# An antibody Fv against a fructose phosphotransferase

Our starting design was an antibody Fv that sat across helices and neighbouring loops of its target, protein-N(pi)-phosphohistidine--D-fructose phosphotransferase. Every structure and binding outcome here was computed, not measured.

Target: MNIVGVTACTVGIAHTYIAQKKIETAAKKAGHNVKIETQGTIGIENPLTADEIAAADIVLLAADVKVTGEERFAGKKVVKVATETAVKSPNKLIEKLSEIVNS

Starting design: VH: QVQLVQSGAEVKKPGASVKVSCKASGYTFTSYDIEWVRQAPRQGLEWMGEINPNNGITRLNQKFKDRVTMTRDTSTSTVYMELSSLRSEDTAVYYCARLSRELALDYWGQGTLVTVSS VL: DIVMTQTPLSLSVTPGQPASISCRSSQSLDKDDGAIFLYWYLHKPGQPPQLLIYEVSNRASGVPDRFSGSGSGTDFTLKISRVEAEDVGVYYCMQVDWDPITFGGGTKVEIK

Modelled complex:
């Protein structure tokens, strides 16, 4: 499936990227396409395009703060979790996304 | 070239405070967390805490949180670690290190010896 | 706090011979088969520590391929296939999977 997502945290700069990496590693291991935008303290990086969002089967928001531009995901299946979930349980998180898309 | 340059060695008496500086160059200062790690004589490395230089938010090892203050000055690309109520067991080399996006301490300062003696 | 236990405490190695350093965590770093945040550093005399290995098995830039890391769960290993004189120093593992960040007690490597 095609996964798009956002990671967002303001405590440590590295934490946002760790969540991104954990999600990407788990998604690729499971055979999915994935792109994760980061919204850290230095701003938005790896931004999702409108075409990527439109093509996505599911949206993952791994965020501890309000996600900028959340309205872009209107009409999509959206799963929202704390960044800690993505860091500690990334494979289970990806399995849950697959269950939601297939249900 | 990434470089972290620390302030010079200090000799302090018990009960005093010390403030160690760490000046960053060769990269965008506000884009990477800075960690503080110390090493007492004949001991291993001990993590003290981190500062996000973009917003000044810190995450401190509970062992030190009542005695450590970490600050930064973005205009000089410098972070500071202040340890108060010094004891003889605080005698150590204090390092600043940059935290990479992979959570590695990829660049370290040269270290600052702080000696606490009566 | 996660205790990181390194063995041996010291190693004396003939140049050109292999060395192996063990690092054991007090609880698993392998959460749900995600990336494991386990790192190795070399602290040479008179220098700051330097990064050797990040995320268990990835060599940092400029680190020779005679260094390799492996492991999972609670058990991690740094191997040096052929020890050279420049490899002398104290090796530390570090974990970042659990707060606070903790280091192993160190393994001193010397040349015979």
């Amino acid at each position: 499936m095609n996964i798009v997502g956002v990671t967002a945290c303001t405590v440590g700069i590295a934490h946002t990227y760790i969540a991104q990496k954990k999600i990407e590693t788990a998604a690729k291991k499971a055979g999915h396409n994935v792109k994760i935008e980061t919204q850290g303290t230095i701003g938005i990086e790896n931004p999702l395009t409108a075409d990527e969002i439109a093509a996505a089967d599911i949206v993952l928001l791994a965020a501890d703060v309000k996600v900028t531009g959340e309205e872009r995901f209107a009409g999509k299946k959206v799963v929202k979790v704390a960044t800690e979930t993505a860091v500690k349980s990334p494979n289970k998180l990806i399995e849950k996304l697959s269950e939601i898309v297939n249900s | 070239q990434v470089q972290l340059v620390q302030s010079g060695a200090e000799v302090k008496k018990p009960g005093a405070s010390v403030k160690v500086s760490c000046k960053a160059s060769g990269y965008t200062f506000t884009s990477y967390d800075i960690e503080w790690v110390r090493q007492a004589p004949r001991q291993g490395l001990e993590w003290m805490g981190e500062i996000n230089p973009n917003n000044g938010i810190t995450r401190l090892n509970q062992k030190f949180k009542d005695r450590v203050t970490m600050t930064r000055d973005t205009s000089t690309s410098t972070v500071y670690m202040e340890l108060s109520s010094l004891r003889s067991e605080d005698t150590a080399v204090y390092y600043c290190a940059r935290l990479s996006r992979e959570l590695a301490l990829d660049y370290w300062g040269q270290g600052t010896l702080v000696t606490v003696s009566s | 706090d996660i205790v990181m236990t390194q063995t041996p405490l010291s190693l004396s190695v003939t140049p050109g011979q292999p060395a192996s350093i063990s690092c054991r965590s007090s609880q698993s770093l392998d959460k749900d088969d995600g990336a494991i945040f386990l790192y190795w550093y070399l602290h040479k005399p008179g220098q700051p520590p330097q990064l050797l290995i990040y995320e268990v098995s990835n060599r940092a830039s400029g680190v020779p391929d005679r260094f390799s890391g492996s492991g999972s769960g609670t058990d991690f290993t740094l191997k040096i296939s052929r020890v050279e004189a420049e490899d002398v120093g104290v090796y530390y593992c570090m974990q970042v999977d659990w707060d606070p960040i903790t280091f192993g007690g160190g393994t001193k490597v010397e040349i015979k």

Numbering runs sequentially along each chain. Binder residues are marked VH or VL, and unmarked residues are the target's.

The first two VH CDRs met Thr10 to Ala14 and Thr41, while CDR-H3 lay against the helical Ala14, Tyr17 and Ile18. VL covered Ile18, Lys21, Lys22 and the stretch from Lys88 to Lys92. Each mutant was made from the best design so far, the parent sequence.

## The helix face and its flanks

We began with VH D33Y, S100F and E102T. VH Asp33 had hydrogen-bonded to the backbone of Ile13 and Ala14, VH Ser100 grazed Ala14, and VH Glu102 made no lasting contact. Together, the changes were predicted to decrease affinity sharply. No reliable pose emerged, perhaps because tyrosine could not replace a small carboxylate against that backbone.

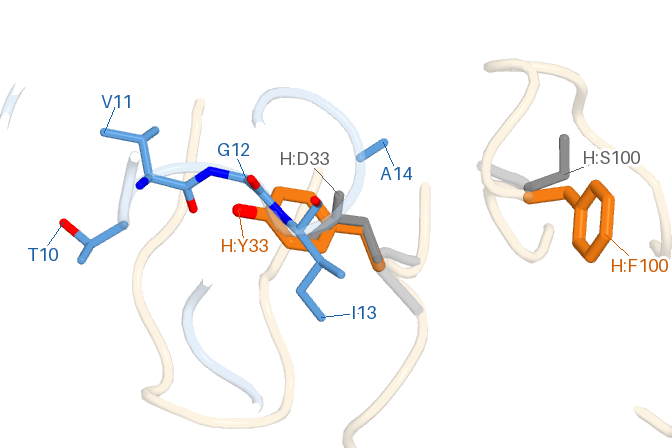
VH D33Y and S100F laid onto the parent pose near Thr10 to Ala14, with old side chains gray, new ones orange and target residues blue. Throughout, dashed lines are the polar contacts of just the one model drawn; some don't hold up in repeat predictions, and the text doesn't count them.

Next came VH R101L with VL E55M. The arginine had packed against and hydrogen-bonded to Tyr17, and the glutamate had paired with Lys21. The prediction: likely a far poorer binder than the parent sequence. It could not be placed with confidence, though neither hydrophobic replacement could have supplied those polar bonds.

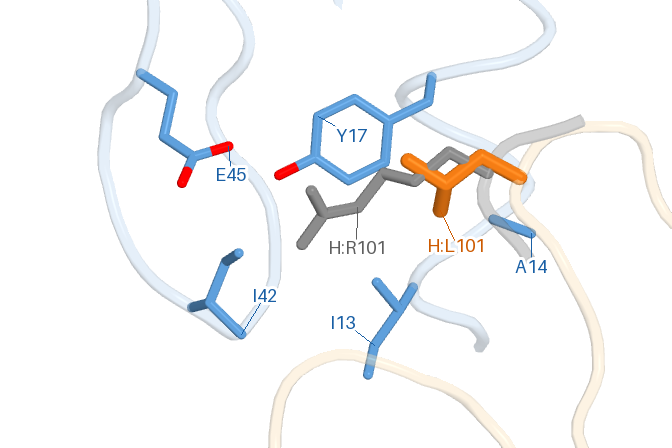
VH R101L near Tyr17 and Glu45.

VL D32L, G34W and F37Q all fell in CDR-L1. VL Asp32 had hydrogen-bonded to the Asn91 and Lys92 backbone, VL Gly34 had no steady partner, and VL Phe37 lay on Ile18 and Lys22. The modelled interface was plausibly much less stable. With no dependable pose, we could not tell which mutation was responsible.

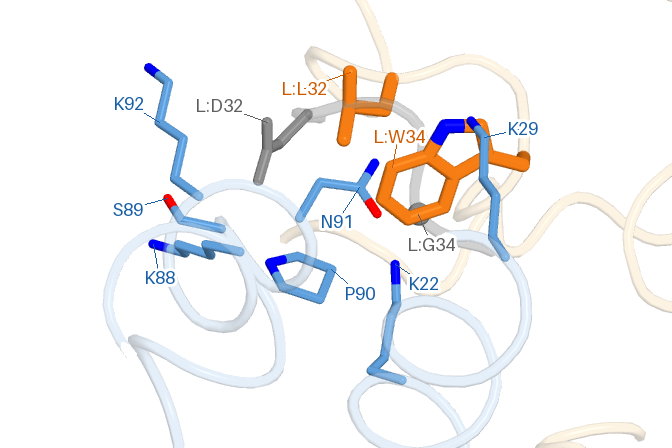
VL D32L and G34W laid onto the parent pose near Lys88 to Lys92.

VH L103Y replaced a CDR-H3 leucine resting on Ala14 and Ile18. Benchmarked against the parent sequence, this mutant ranked higher for predicted binding and was carried forward. Tyrosine kept both contacts and added packing and a hydrogen bond with His15, so its reach probably helped. Elsewhere, VL Asp97 gained a backbone hydrogen bond to Lys88, and VH Asn54 lost its bond to Thr41.

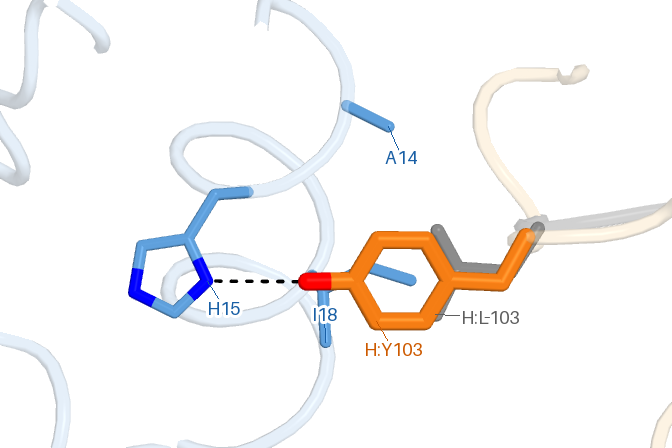
VH L103Y beside Ala14, His15 and Ile18.

Then came VH N55T and R101F. The asparagine had bonded to the Thr10 backbone, and the arginine now reached Glu45 as well as Tyr17. The pair decreased predicted affinity. Threonine settled on Thr41 and phenylalanine on Ile13 and Tyr17, apparently a poor exchange for hydrogen bonds and a salt bridge.

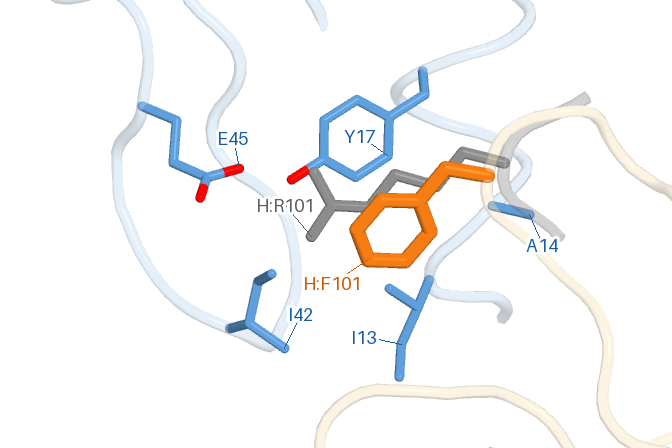
VH R101F near Ile13, Tyr17 and Glu45.

## The lysine-rich patch and the Val11 loop

VH S31N arrived with VL A35M and F37L. The serine had brushed Ile13 and Ile42, the alanine met Lys22, and the phenylalanine covered Ile18 and Lys22. This was computed to be a likely better binder and became the parent sequence. VH Asn31 packed against Ile42, VL Met35 spanned Lys21 and Lys22, and VL Leu37 stayed on Ile18. VL Asp33 gained a salt bridge to Lys22, while VH Tyr103 let go of His15. Added packing may explain the gain, but no single mutation can claim it.

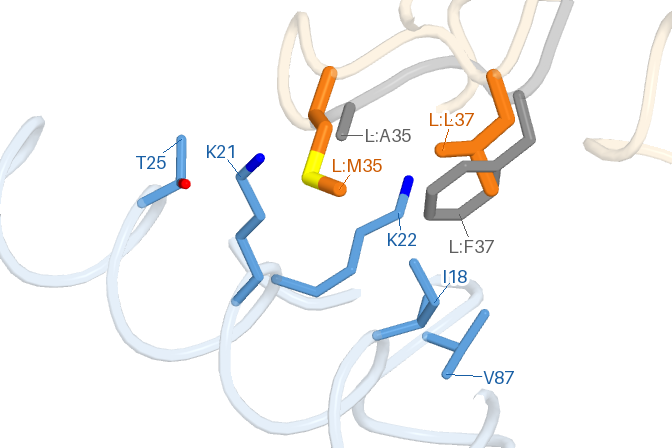
VL A35M and F37L beside Ile18, Lys21 and Lys22.

VH R59A, VH R101Q and VL K31Y changed, respectively, a contact with Val11, the partner of Tyr17 and Glu45, and a glancing touch on Lys88. The predicted interface was plausibly far less stable. The pose was uncertain, but a neutral glutamine could not have kept the Glu45 salt bridge.

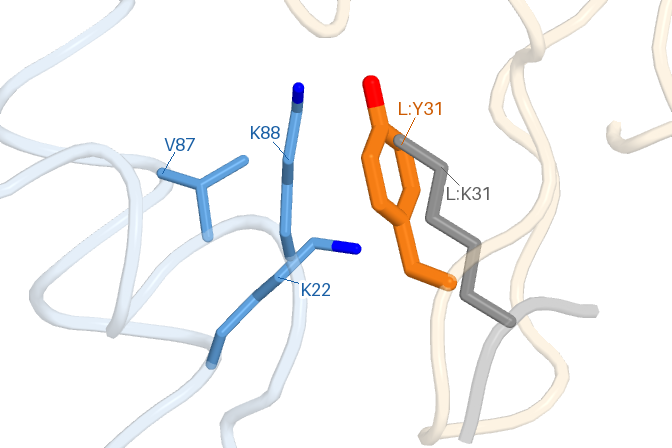
VL K31Y near Lys22, Val87 and Lys88.

VH D33Y returned alongside VH P53F and VL M35Y. The aspartate had held the Ile13 and Ala14 backbone, the proline skimmed Ile13, and the methionine lay along Lys21 and Lys22. Against the parent sequence, the mutant ranked far lower for predicted binding. No convincing pose appeared; three new aromatic rings may have been too bulky.

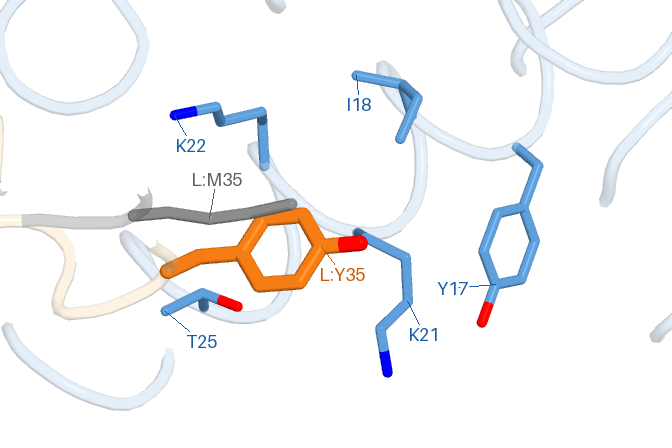
VL M35Y near Lys21, Lys22 and Thr25.

VL D32N and M35A altered an aspartate whose backbone bonded to Asn91, and that same methionine. The changes decreased computed affinity. VL Asn32 kept the backbone bond, while VL Ala35 held Lys22 but no longer reached Lys21. Either the lost packing or the lost negative charge near target lysines could have mattered.

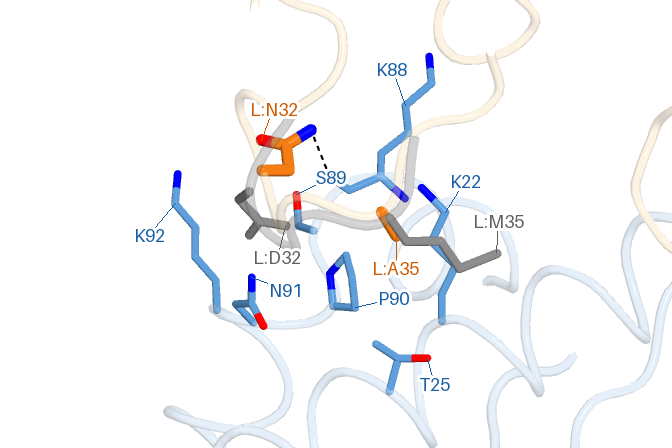
VL D32N and M35A near Lys22 and Asn91.

In CDR-H2, VH E50R and P53L replaced residues that scarcely reached Gly12 and Ile13, respectively. The prediction: likely on par with the parent sequence, which stayed in place. VH Arg50 met His15, as did VH Tyr103 again, and VH Leu53 remained peripheral. Contacts lost elsewhere, with Val11, Ala14 and Lys22, may have cancelled the gains.

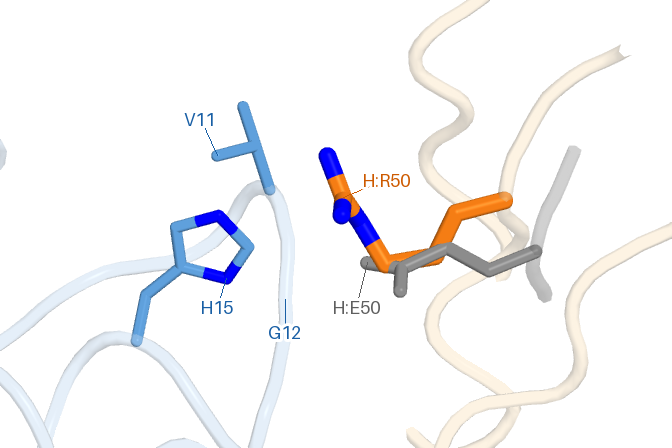
VH E50R near Val11, Gly12 and His15.

VH N31L, VL M35S and VL L37W changed the residues lying on Ile42, on Lys21 and Lys22, and on Ile18. The modelled interface was plausibly much less stable. Leucine kept Ile42, serine hydrogen-bonded to Lys22, and tryptophan spread across Ile18, Lys22 and Val87. Yet salt bridges to Glu45, Lys21 and Lys22 disappeared, perhaps because the large ring shifted the fit.

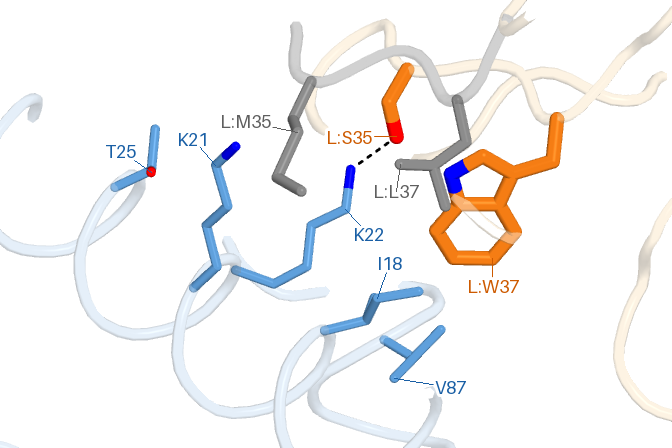
VL M35S and L37W near Ile18, Lys22 and Val87.

## The surfaces facing CDR-H3, CDR-L1 and their neighbours

VH Y103G and VL D33G removed a tyrosine lying on Ala14 and Ile18, and an aspartate that paired with Lys22 and touched Pro90. This mutant ranked higher for predicted binding than the parent sequence and replaced it. VH Gly103 hardly reached Ile18, but the VL Gly33 backbone hydrogen-bonded to Lys29 and Asn91. VL Asp32 added contacts with Pro90 and Asn91, and VL Trp98 met Lys88. Glycine may have let CDR-L1 settle closer, though neither mutation was tested alone.

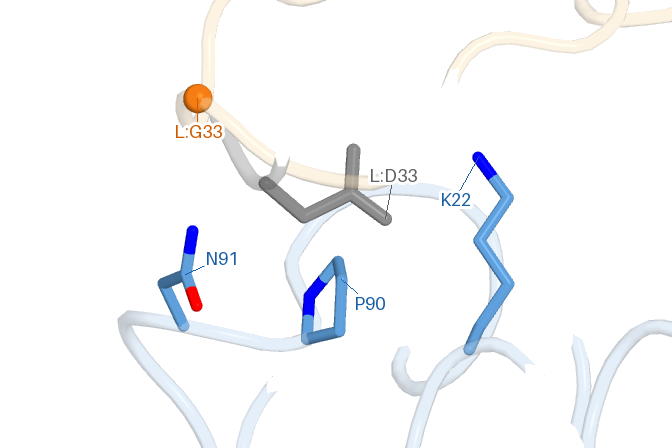
VL D33G near Lys22, Pro90 and Asn91.

VH N52M replaced an asparagine that touched Ile13 and hydrogen-bonded to Thr41 and the Thr10 backbone. The change greatly decreased predicted affinity. Methionine lay on Val11 and Gly12 instead, and VH Asp33, VH Asn55 and VH Ile57 also lost contacts. The small polar side chain probably organised this whole corner.

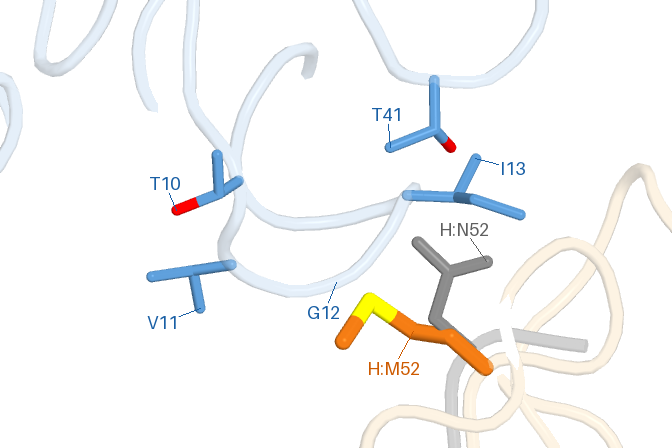
VH N52M near Thr10 to Ile13 and Thr41.

VH R101T changed only the arginine touching Tyr17 and Glu45. The computed verdict: likely a poorer binder than the parent sequence. Threonine still met Tyr17, which pointed to the missing salt bridge. That fit the other uncharged replacements here, all of which came in poorer mutants.

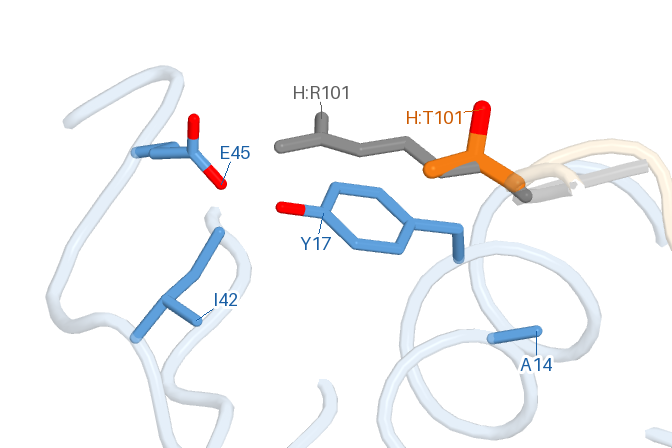
VH R101T near Tyr17 and Glu45.

VH D33Y and VL D32Y exchanged two aspartates that bonded to target backbone, the first at Ile13 and Ala14, the second at Asn91 and Lys92. The predicted interface was plausibly far less stable. No trustworthy pose remained, and bulky rings presumably could not reproduce those close polar contacts.

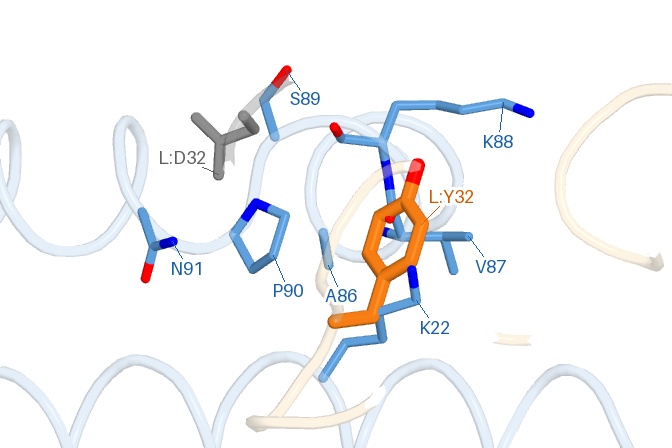
VL D32Y laid onto the parent pose near Lys88 to Asn91.

VL L37I and E55R changed the leucine on Ile18 and Lys22, and the glutamate paired with Lys21. Benchmarked against the parent sequence, the mutant ranked far lower for predicted binding. Isoleucine kept the same partners, but arginine put a positive charge beside Lys21, making repulsion the likelier cause.

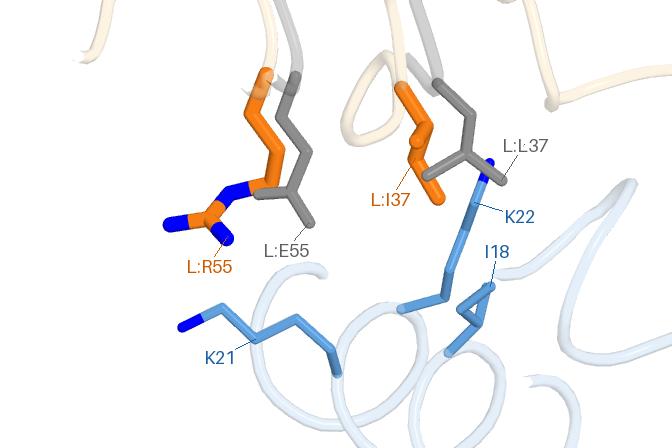
VL L37I and E55R beside Ile18, Lys21 and Lys22.

## The whole interface

The best design carried VH S31N and L103G, with VL D33G, A35M and F37L. It ranked far above the start for predicted binding, with a confidently modelled interface.

Final design: VH: QVQLVQSGAEVKKPGASVKVSCKASGYTFTNYDIEWVRQAPRQGLEWMGEINPNNGITRLNQKFKDRVTMTRDTSTSTVYMELSSLRSEDTAVYYCARLSREGALDYWGQGTLVTVSS VL: DIVMTQTPLSLSVTPGQPASISCRSSQSLDKDGGMILLYWYLHKPGQPPQLLIYEVSNRASGVPDRFSGSGSGTDFTLKISRVEAEDVGVYYCMQVDWDPITFGGGTKVEIK

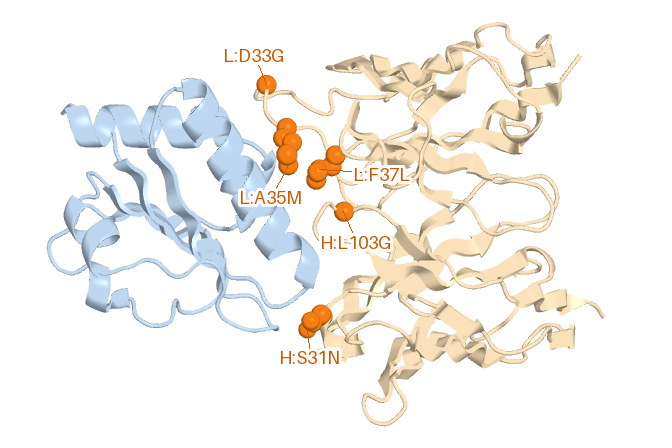
The final complex, with the target pale blue, the binder pale orange and side chains that differ from the start as orange spheres.

So what did this target want? The predictions favored short polar side chains against its backbone: VH Asn52 most clearly, and probably VH Asp33, VH Asn55 and VL Asp32. They also favored complementary charges, with VH Arg101 facing Glu45 and VL Glu55 facing Lys21.

Around those anchors, combined mutations supported VL Met35 along Lys21 and Lys22, a modest VL Leu37 on Ile18, VH Asn31 on Ile42, and a flexible VL Gly33. VH position 103 accepted tyrosine or, alongside VL Gly33, glycine. The predictions argued against bulky replacements for the residues bonding to target backbone, against trading salt bridges for packing, and against a positive charge beside Lys21.